# Mutating a minibinder against the dehydratase FabZ

The binder covered a stretch of FabZ (3-hydroxyacyl-[acyl-carrier-protein] dehydratase) from Enhygromyxa salina made up of an exposed strand edge, a largely hydrophobic helical patch and the surrounding loops. All structures and binding effects described here were computed, not measured.

Target sequence: MNLLAAPLERSGIEVLLPHRSPILLVDRVTAFHGPPRSELRASFRVAADHPILAGHFPGRPIWPGVLTIEGLAQTANLLGVLLPLIGEDGALTVDLAAAREPEAVAHRGLLASVEVKLLHVVEPGDLLEYAARLVGGRGPVHRVEVSAAVGRRVVARGSIAVAVES

Starting binder, 84 residues: SLFDPGYGPVAYILYKVKEEALRELRESDDGRFEKTVEYTDADGNRYLVTVIIDDDPDFDLSEPDLFVVKDGNVTVKLTFKPLN

The predicted pose of the binder on its target:
Amino acid sequence: MNLLAAPLERSGIEVLLPHRSPILLVDRVTAFHGPPRSELRASFRVAADHPILAGHFPGRPIWPGVLTIEGLAQTANLLGVLLPLIGEDGALTVDLAAAREPEAVAHRGLLASVEVKLLHVVEPGDLLEYAARLVGGRGPVHRVEVSAAVGRRVVARGSIAVAVES
Amino acid sequence: SLFDPGYGPVAYILYKVKEEALRELRESDDGRFEKTVEYTDADGNRYLVTVIIDDDPDFDLSEPDLFVVKDGNVTVKLTFKPLN
């Protein structure tokens, strides 16, 4: 069951993450599922006028693969922030539509590792669709499988481990 | 800077090593780059971050965009070890 009553837009994401333009690389959270699925889906439109593309590269704008990886890390972070907010009844303990204080809802997740394979170029105008799914954990460390796609083409996939403070 | 080191650690670290990585990958027959750098997050926590970039031998690495994939793939790995 998707726990989001409506997609989270940038303003809702900014309550959960400290990232801001131009380094906030997630536009929408479109789905969030609790255990056992433990999955978050998000998206980012690579706008043709994105500031990064002006310098990368003049005459041949291409979305840097490092920024796809950063967007996947932000997607995994959002999963890690939202999972602890599920109560014993399986519902969110926070009204995400009403939340206004970033530090009141955010849990600090620390990156432990990132391993991502870049599989295809990303171009201006592409809609990157991210998926992050919790697949395991040991103590405070949670392993998240991640992928990014444009349409039906997987452009990146990998694994991110996050250490969550209790 | 384009990237705040506390709020874009993957992008910040990878851009920090980008020129060195590109140079070494172009010179390497095995298509592998590895370096450990220091990183401090927004809360002041310090880490040693080992960056590994493994360029598939069949991959046509584009100038000068280290992470543009035309044909084949590139694996990027970062491991964060706390310094306290």
């Amino acid at each position: 069951m998707n726990l989001l009553a409506a997609p989270l837009e940038r303003s809702g994401i900014e309550v959960l993450l400290p990232h801001r333009s131009p380094i906030l690389l997630v536009d929408r959270v479109t789905a969030f599922h609790g255990p056992p699925r433990s999955e978050l889906r998000a998206s980012f439109r690579v706008a043709a006028d994105h500031p990064i593309l002006a310098g990368h590269f003049p005459g041949r704008p291409i979305w840097p693969g490092v920024l796809t990886i950063e967007g996947l890390a932000q997607t995994a972070n959002l999963l890690g922030v939202l999972l602890p907010l599920i109560g014993e009844d399986g519902a969110l303990t926070v009204d995400l539509a009403a939340a206004r204080e970033p530090e009141a809802v955010a849990h600090r997740g620390l990156l432990a590792s990132v391993e991502v394979k870049l599989l295809h170029v990303v171009e201006p105008g592409d809609l990157l669709e991210y998926a992050a799914r919790l697949v395991g954990g040991r103590g405070p460390v949670h392993r998240v499988e991640v992928s990014a796609a444009v349409g039906r083409r997987v452009v990146a996939r990998g694994s991110i481990a996050v250490a969550v403070e209790s | 800077s384009l990237f705040d080191p506390g709020y874009g650690p993957v992008a910040y670290i990878l851009y920090k090593v980008k020129e060195e990585a590109l140079r070494e990958l172009r010179e390497s027959d095995d298509g592998r780059f590895e370096k450990t750098v220091e990183y401090t997050d927004a809360d002041g926590n310090r880490y040693l971050v080992t960056v590994i970039i493994d360029d598939d031998p069949d991959f046509d690495l584009s100038e000068p965009d280290l992470f543009v994939v035309k044909d084949g793939n590139v694996t990027v790995k970062l491991t964060f070890k706390p310094l306290n």

In the starting model, the binder's third strand paired with target residues 112 to 118. Its first helix met target Val66, Ile69 and Glu70, with its N-terminal loop and the loop before the third strand on either side. Each step mutated the best design so far.

1. Leu2→Phe and Phe80→Met changed binder residues that rested against target Ile52 and target Leu111 and Ala112, respectively. Carrying both, the binder was predicted to bind less well than the start. Phe2 found no steady partner, and Met80 kept its backbone hydrogen bond to target Ala112 but no longer packed there. A flexible methionine may have filled that site less well than a ring.

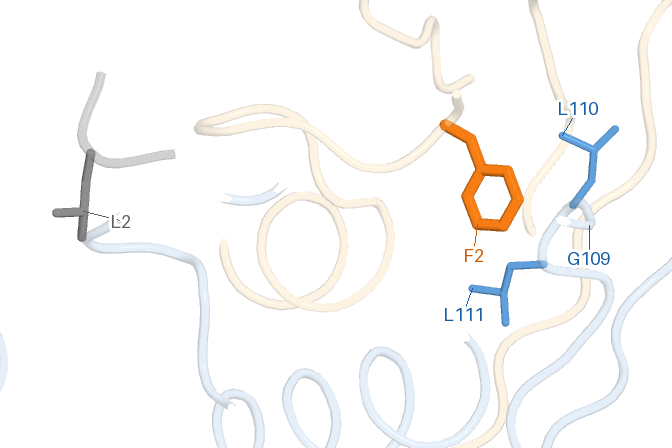
Leu2→Phe near target Gly109, Leu110 and Leu111, with the old side chain gray, the new one orange and the target blue. Dashes in these pictures mark polar contacts in a single prediction; the description keeps to bonds found in a majority of the models.

2. Asp71→Ser and Gly72→Lys lay in the binder loop before the third strand, where Asp71 had no steady contact and Gly72 grazed target Leu118 and Leu119. Predicted affinity stayed about the same, and the start was retained. Ser71 remained free and Lys72 only brushed target Leu118, suggesting that both side chains mattered little, although binder Asp65 lost its hold on target His56.

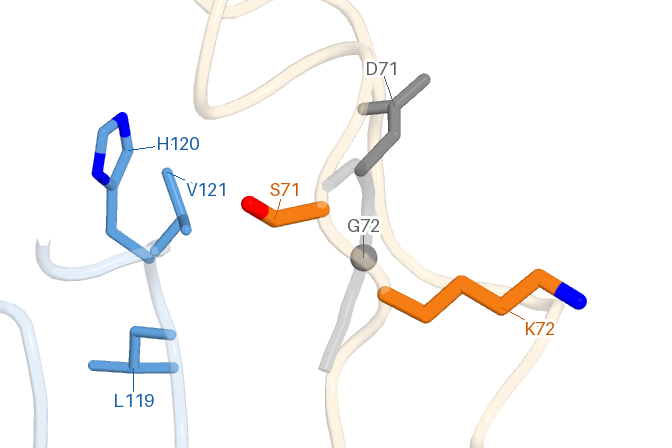
Gly72→Lys and Asp71→Ser beside target Leu119, His120 and Val121.

3. Glu19→Asp, in the first helix, accompanied Asp71→Ser; neither original residue steadily touched the target. Modelled binding improved, making this the best design so far. The new residues made no steady contacts either, so any effect was probably indirect. Binder Asn73 and Thr75 gained hydrogen bonds to target Lys117, while binder Lys70 approached the like-charged target Arg60 and some packing elsewhere disappeared.

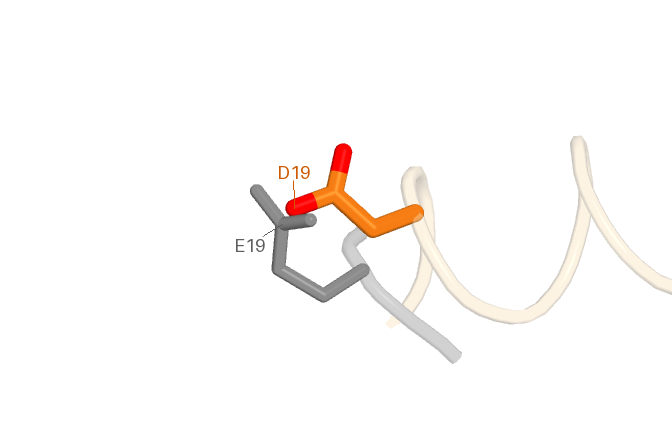
Glu19→Asp, with no target residue near enough to draw.

4. Gly72→Ser and Asn73→Leu replaced a glycine that skimmed target Leu119 and an asparagine hydrogen-bonded to target Lys117. The pair was judged destabilizing for the modelled complex and was dropped. Leu73 lay against target Lys117 and Leu119, but neither it nor binder Thr75 now hydrogen-bonded to the lysine. The added hydrophobic contact apparently did not make up for the losses.

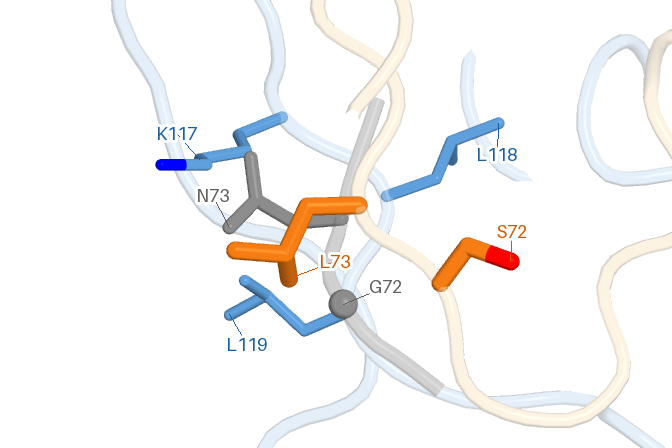
Asn73→Leu and Gly72→Ser alongside target Lys117, Leu118 and Leu119.

5. Leu2→Glu changed a residue that by now had no steady contact, and Lys77→Thr one that lay against target Glu115. The predicted consequence for complex formation was a gain, and both mutations were carried forward. Glu2 grazed target Ile52 and Thr77 grazed target Val114 and Glu115. Binder Val74 gained packing against target Leu118, while Asn73 lost its hydrogen bond. Threonine favors strands and glutamate suits exposed sites, so either could have helped.

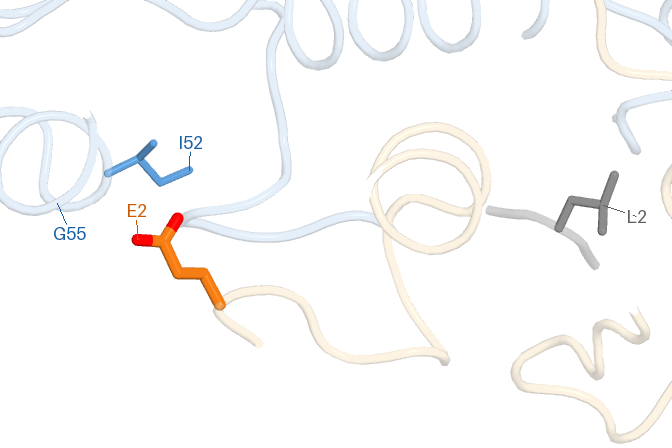
Leu2→Glu near target Ile52 and Gly55.

6. Gly8→Ser and Thr79→Val altered residues in light contact with target His19, Ile23 and Glu70, and with target Ala112 and Ser113, respectively. The mutations compromised predicted affinity and were discarded. Both new residues still touched only lightly, and packing against target Glu70 shifted from binder Val10 to Ala11. These contacts did not clearly explain the loss.

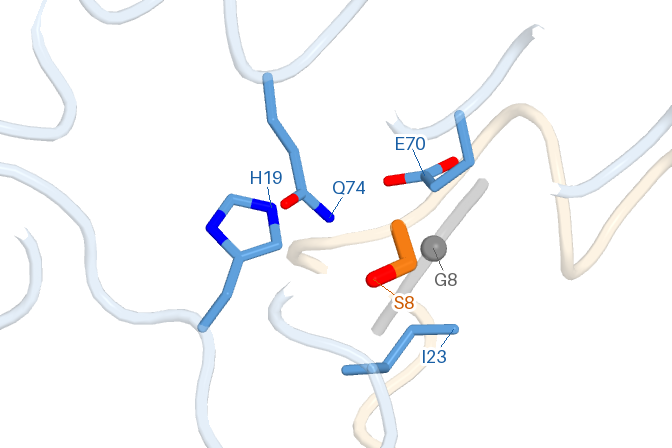
Gly8→Ser among target His19, Ile23, Glu70 and Gln74.

7. Gly8→Ser was next paired with Val68→Ile, at a valine nestled against target Phe57 and Ile62. This binder was predicted to be impaired relative to the best design so far. Ser8 met target Ile23 and hydrogen-bonded to target Glu70, but Ile68 had no steady contact, and binder Pro64 and Asp65 lost interactions with target Phe57 and His56. The larger side chain may have displaced its loop.

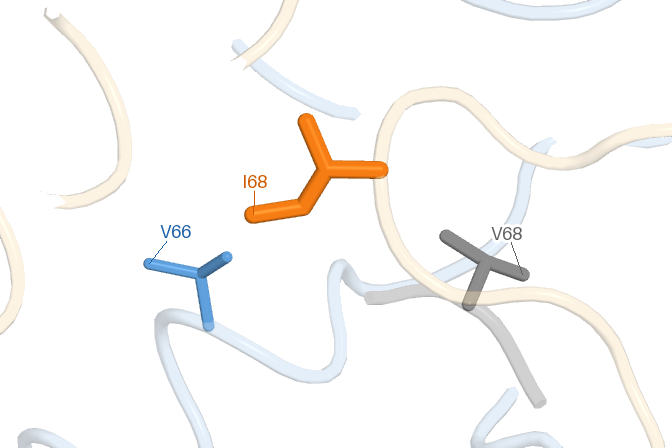
Val68→Ile near target Val66.

8. Tyr7→Glu, at a ring lying against target Ile23, also came with Gly8→Ser. Predicted affinity went down. Glu7 instead touched target Pro18 and made a backbone hydrogen bond to target His19, while binder Val10 lost its backbone bond to target Glu70. That bond plausibly mattered, since a carboxylate suits the free backbone amides at the start of a helix.

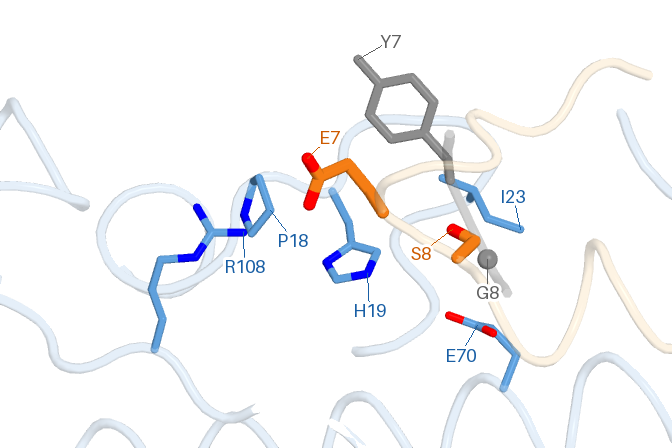
Tyr7→Glu and Gly8→Ser near target Pro18, His19, Ile23 and Glu70.

9. Thr75→Ala and Thr77→Val changed the third strand, where Thr75 hydrogen-bonded to target Lys117 and Thr77 brushed target Val114 and Glu115. Modelled binding suffered greatly. The variant could not be placed reliably on the target, so its contacts were unknown. Removing both hydroxyls opposite charged target residues may have been costly, and alanine also favors strands less than threonine does.

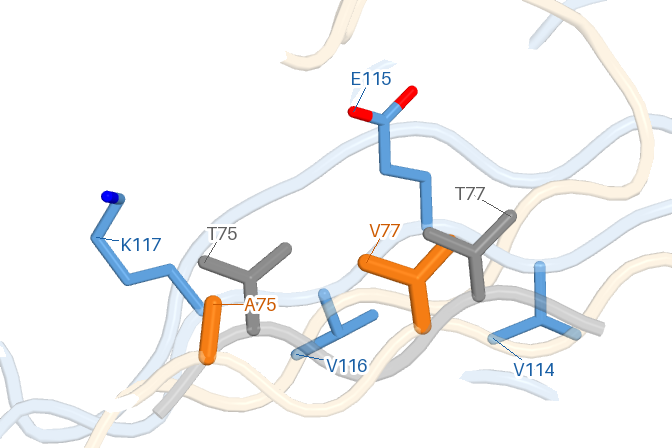
Thr75→Ala and Thr77→Val, overlaid on the earlier pose, opposite target Val114, Glu115, Val116 and Lys117.

10. Val74→Glu and Leu78→Ile replaced strand residues that both packed and formed backbone hydrogen bonds with target Leu118 and Val114, respectively. The computed verdict was strongly destabilizing. The backbone bonds survived, but both side chains lost their packing, and binder Val69 lost its bond to target Val121. Strand pairing alone seemed insufficient: a charge suits a leucine neighbor poorly, and isoleucine branches closer to the backbone than leucine.

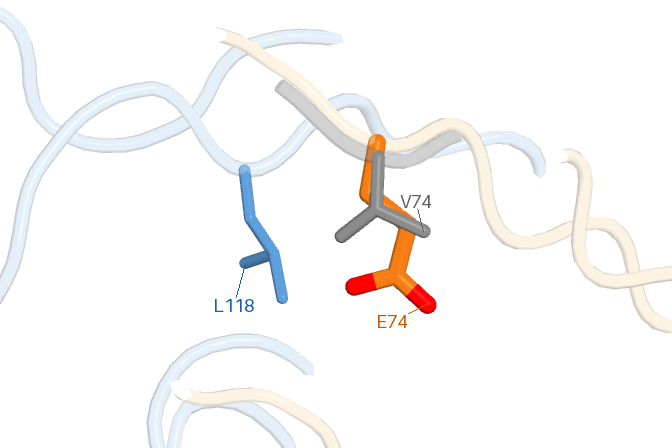
Val74→Glu beside target Leu118.

11. Lys70→Gly removed the positive charge near target Arg60, while Thr77→Lys restored the original residue opposite target Glu115. The result was a predicted loss in complex formation. Lys77 regained its contact, but binder Phe67 lost packing against target Gly65 and Leu118, as did binder Val69 against target His120. Glycine may have loosened the loop, or the reversion may have undone an earlier benefit.

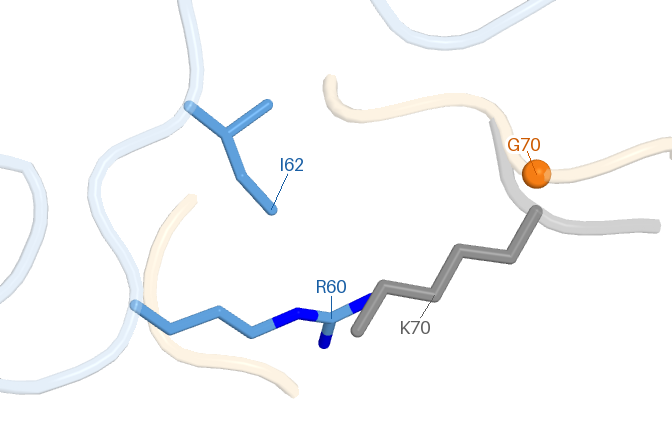
Lys70→Gly near target Arg60 and Ile62.

12. Phe3→Tyr and Phe80→Trp enlarged rings that contacted target Ile23, Ile52 and Leu67, and target Leu111 and Ala112, respectively. Together they reduced predicted affinity. Trp80 extended its reach to target Ser113 and Val114, but Tyr3 had no steady contact. The hydrophobic patch probably accommodated a hydroxyl poorly, though the tryptophan's separate effect was unknown.

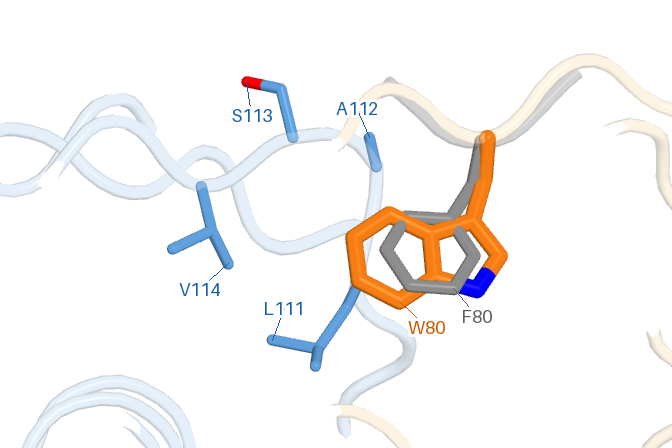
Phe80→Trp along target Leu111, Ala112, Ser113 and Val114.

13. Tyr7→Gln and Thr79→Val changed the ring against target Ile23 and the threonine skimming target Ala112 and Ser113. With these, the binder was expected to bind more weakly than the best design so far. Both positions kept their partners, but binder Val74 no longer packed against target Leu118. The cause was unclear; glutamine may have covered target Ile23 less effectively.

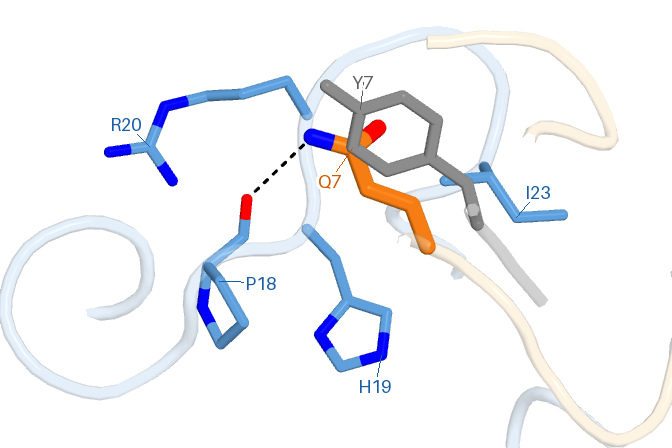
Tyr7→Gln among target Pro18, His19, Arg20 and Ile23.

14. Phe3→Ala and Lys70→Ala shortened the ring on the hydrophobic patch and the lysine near target Arg60. Predicted affinity fell. Ala3 made no steady contact, Ala70 only grazed target Leu119 and His120, and binder Val69 and Val74 lost packing. Any relief of charge repulsion was apparently outweighed by the lost hydrophobic contact.

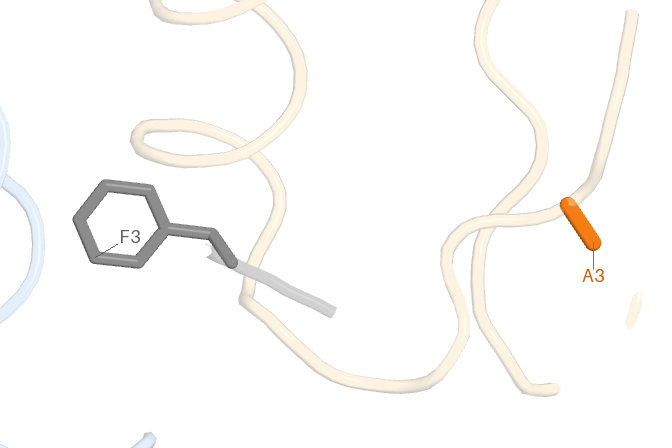
Phe3→Ala, with no target residue within drawing range.

15. Gly8→Arg came with Val69→His, at a valine that sat against target Leu118, Leu119 and His120 and bonded to the backbone of target Val121. Here modelled binding suffered. Arg8 reached target Ile23 and Glu70, but binder Phe3 left target Ile52 and Leu67, and His69 retained only target Leu118. Both bulkier residues may have crowded their neighbors.

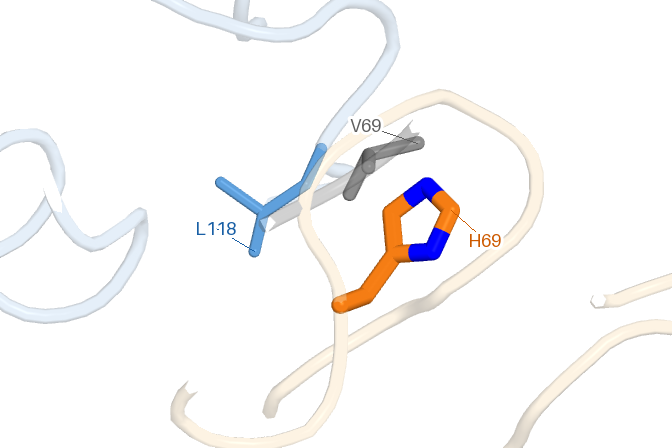
Val69→His beside target Leu118.

16. Gly8→Ser and Lys70→Gly combined mutations at the sites near target Glu70 and Arg60. They were computed to destabilize binding. Ser8 hydrogen-bonded to target Glu70 and Gly70 to the backbone of target Val121, but binder Val10 and Asp65 lost their bonds to target Glu70 and His56, and binder Phe3 left target Ile52. The new bonds seemed to come at the expense of existing ones.

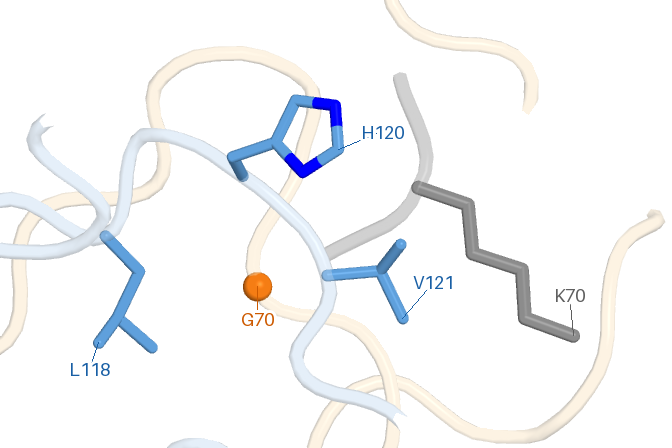
Lys70→Gly near target Leu118, His120 and Val121.

17. Val10→Ala shrank a helix residue resting against target Ile69 and Glu70, and Val69→Ile enlarged the valine beside target residues 118 to 121. The predicted effect on complex formation was a loss. Ala10 kept only its backbone bond, whereas Ile69 kept its packing but lost the bond to target Val121. Valine's size appeared well matched to both sites, though neither mutation was tested alone.

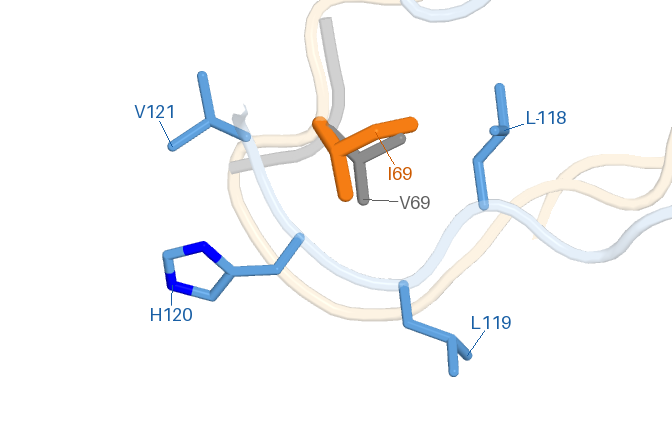
Val69→Ile against target Leu118, Leu119, His120 and Val121.

The best design overall came from step 5 and carried Leu2→Glu, Glu19→Asp, Asp71→Ser and Lys77→Thr. It was predicted to bind better than the start, with a confidently modelled interface.

Final binder: SEFDPGYGPVAYILYKVKDEALRELRESDDGRFEKTVEYTDADGNRYLVTVIIDDDPDFDLSEPDLFVVKSGNVTVTLTFKPLN

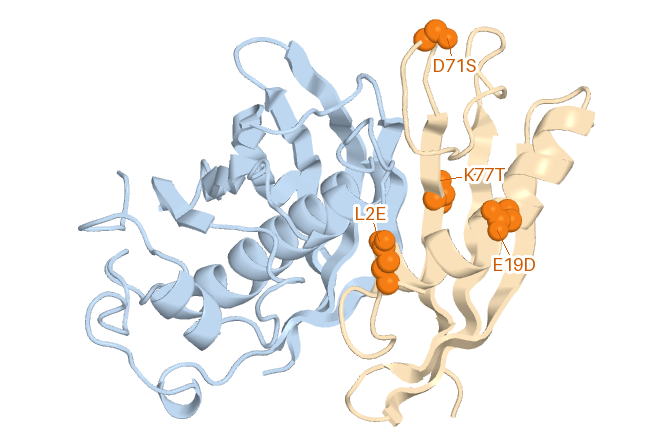
The final complex, with the target pale blue, the binder pale orange and the mutated side chains as orange spheres.

Because mutations came in pairs, lessons about single positions remained inferences. The predictions favored a binder strand paired with target Ala112, Val114, Val116 and Leu118, supported by hydrophobic Phe80, Leu78, Val76 and Val74, with threonines at binder positions 75 and 77 beside target Lys117 and Glu115. They also favored binder Phe3 on target Ile23, Ile52 and Leu67, binder Tyr7 on target Ile23, and compact valines at binder positions 10, 68 and 69. Binder Leu14, Tyr15 and Phe67 covered target Val66, and binder Asp43 formed a salt bridge with target Arg108, but these were never varied.

The predicted gains came from polar substitutions at the margins of the interface or away from it. Every variant replacing binder Gly8 or Lys70 fared worse, despite the lysine's nearness to target Arg60. Above all, the predictions argued against stripping the strand of its hydroxyls or its hydrophobic packing, and against changing the size or polarity of side chains already fitted to the target's hydrophobic surface.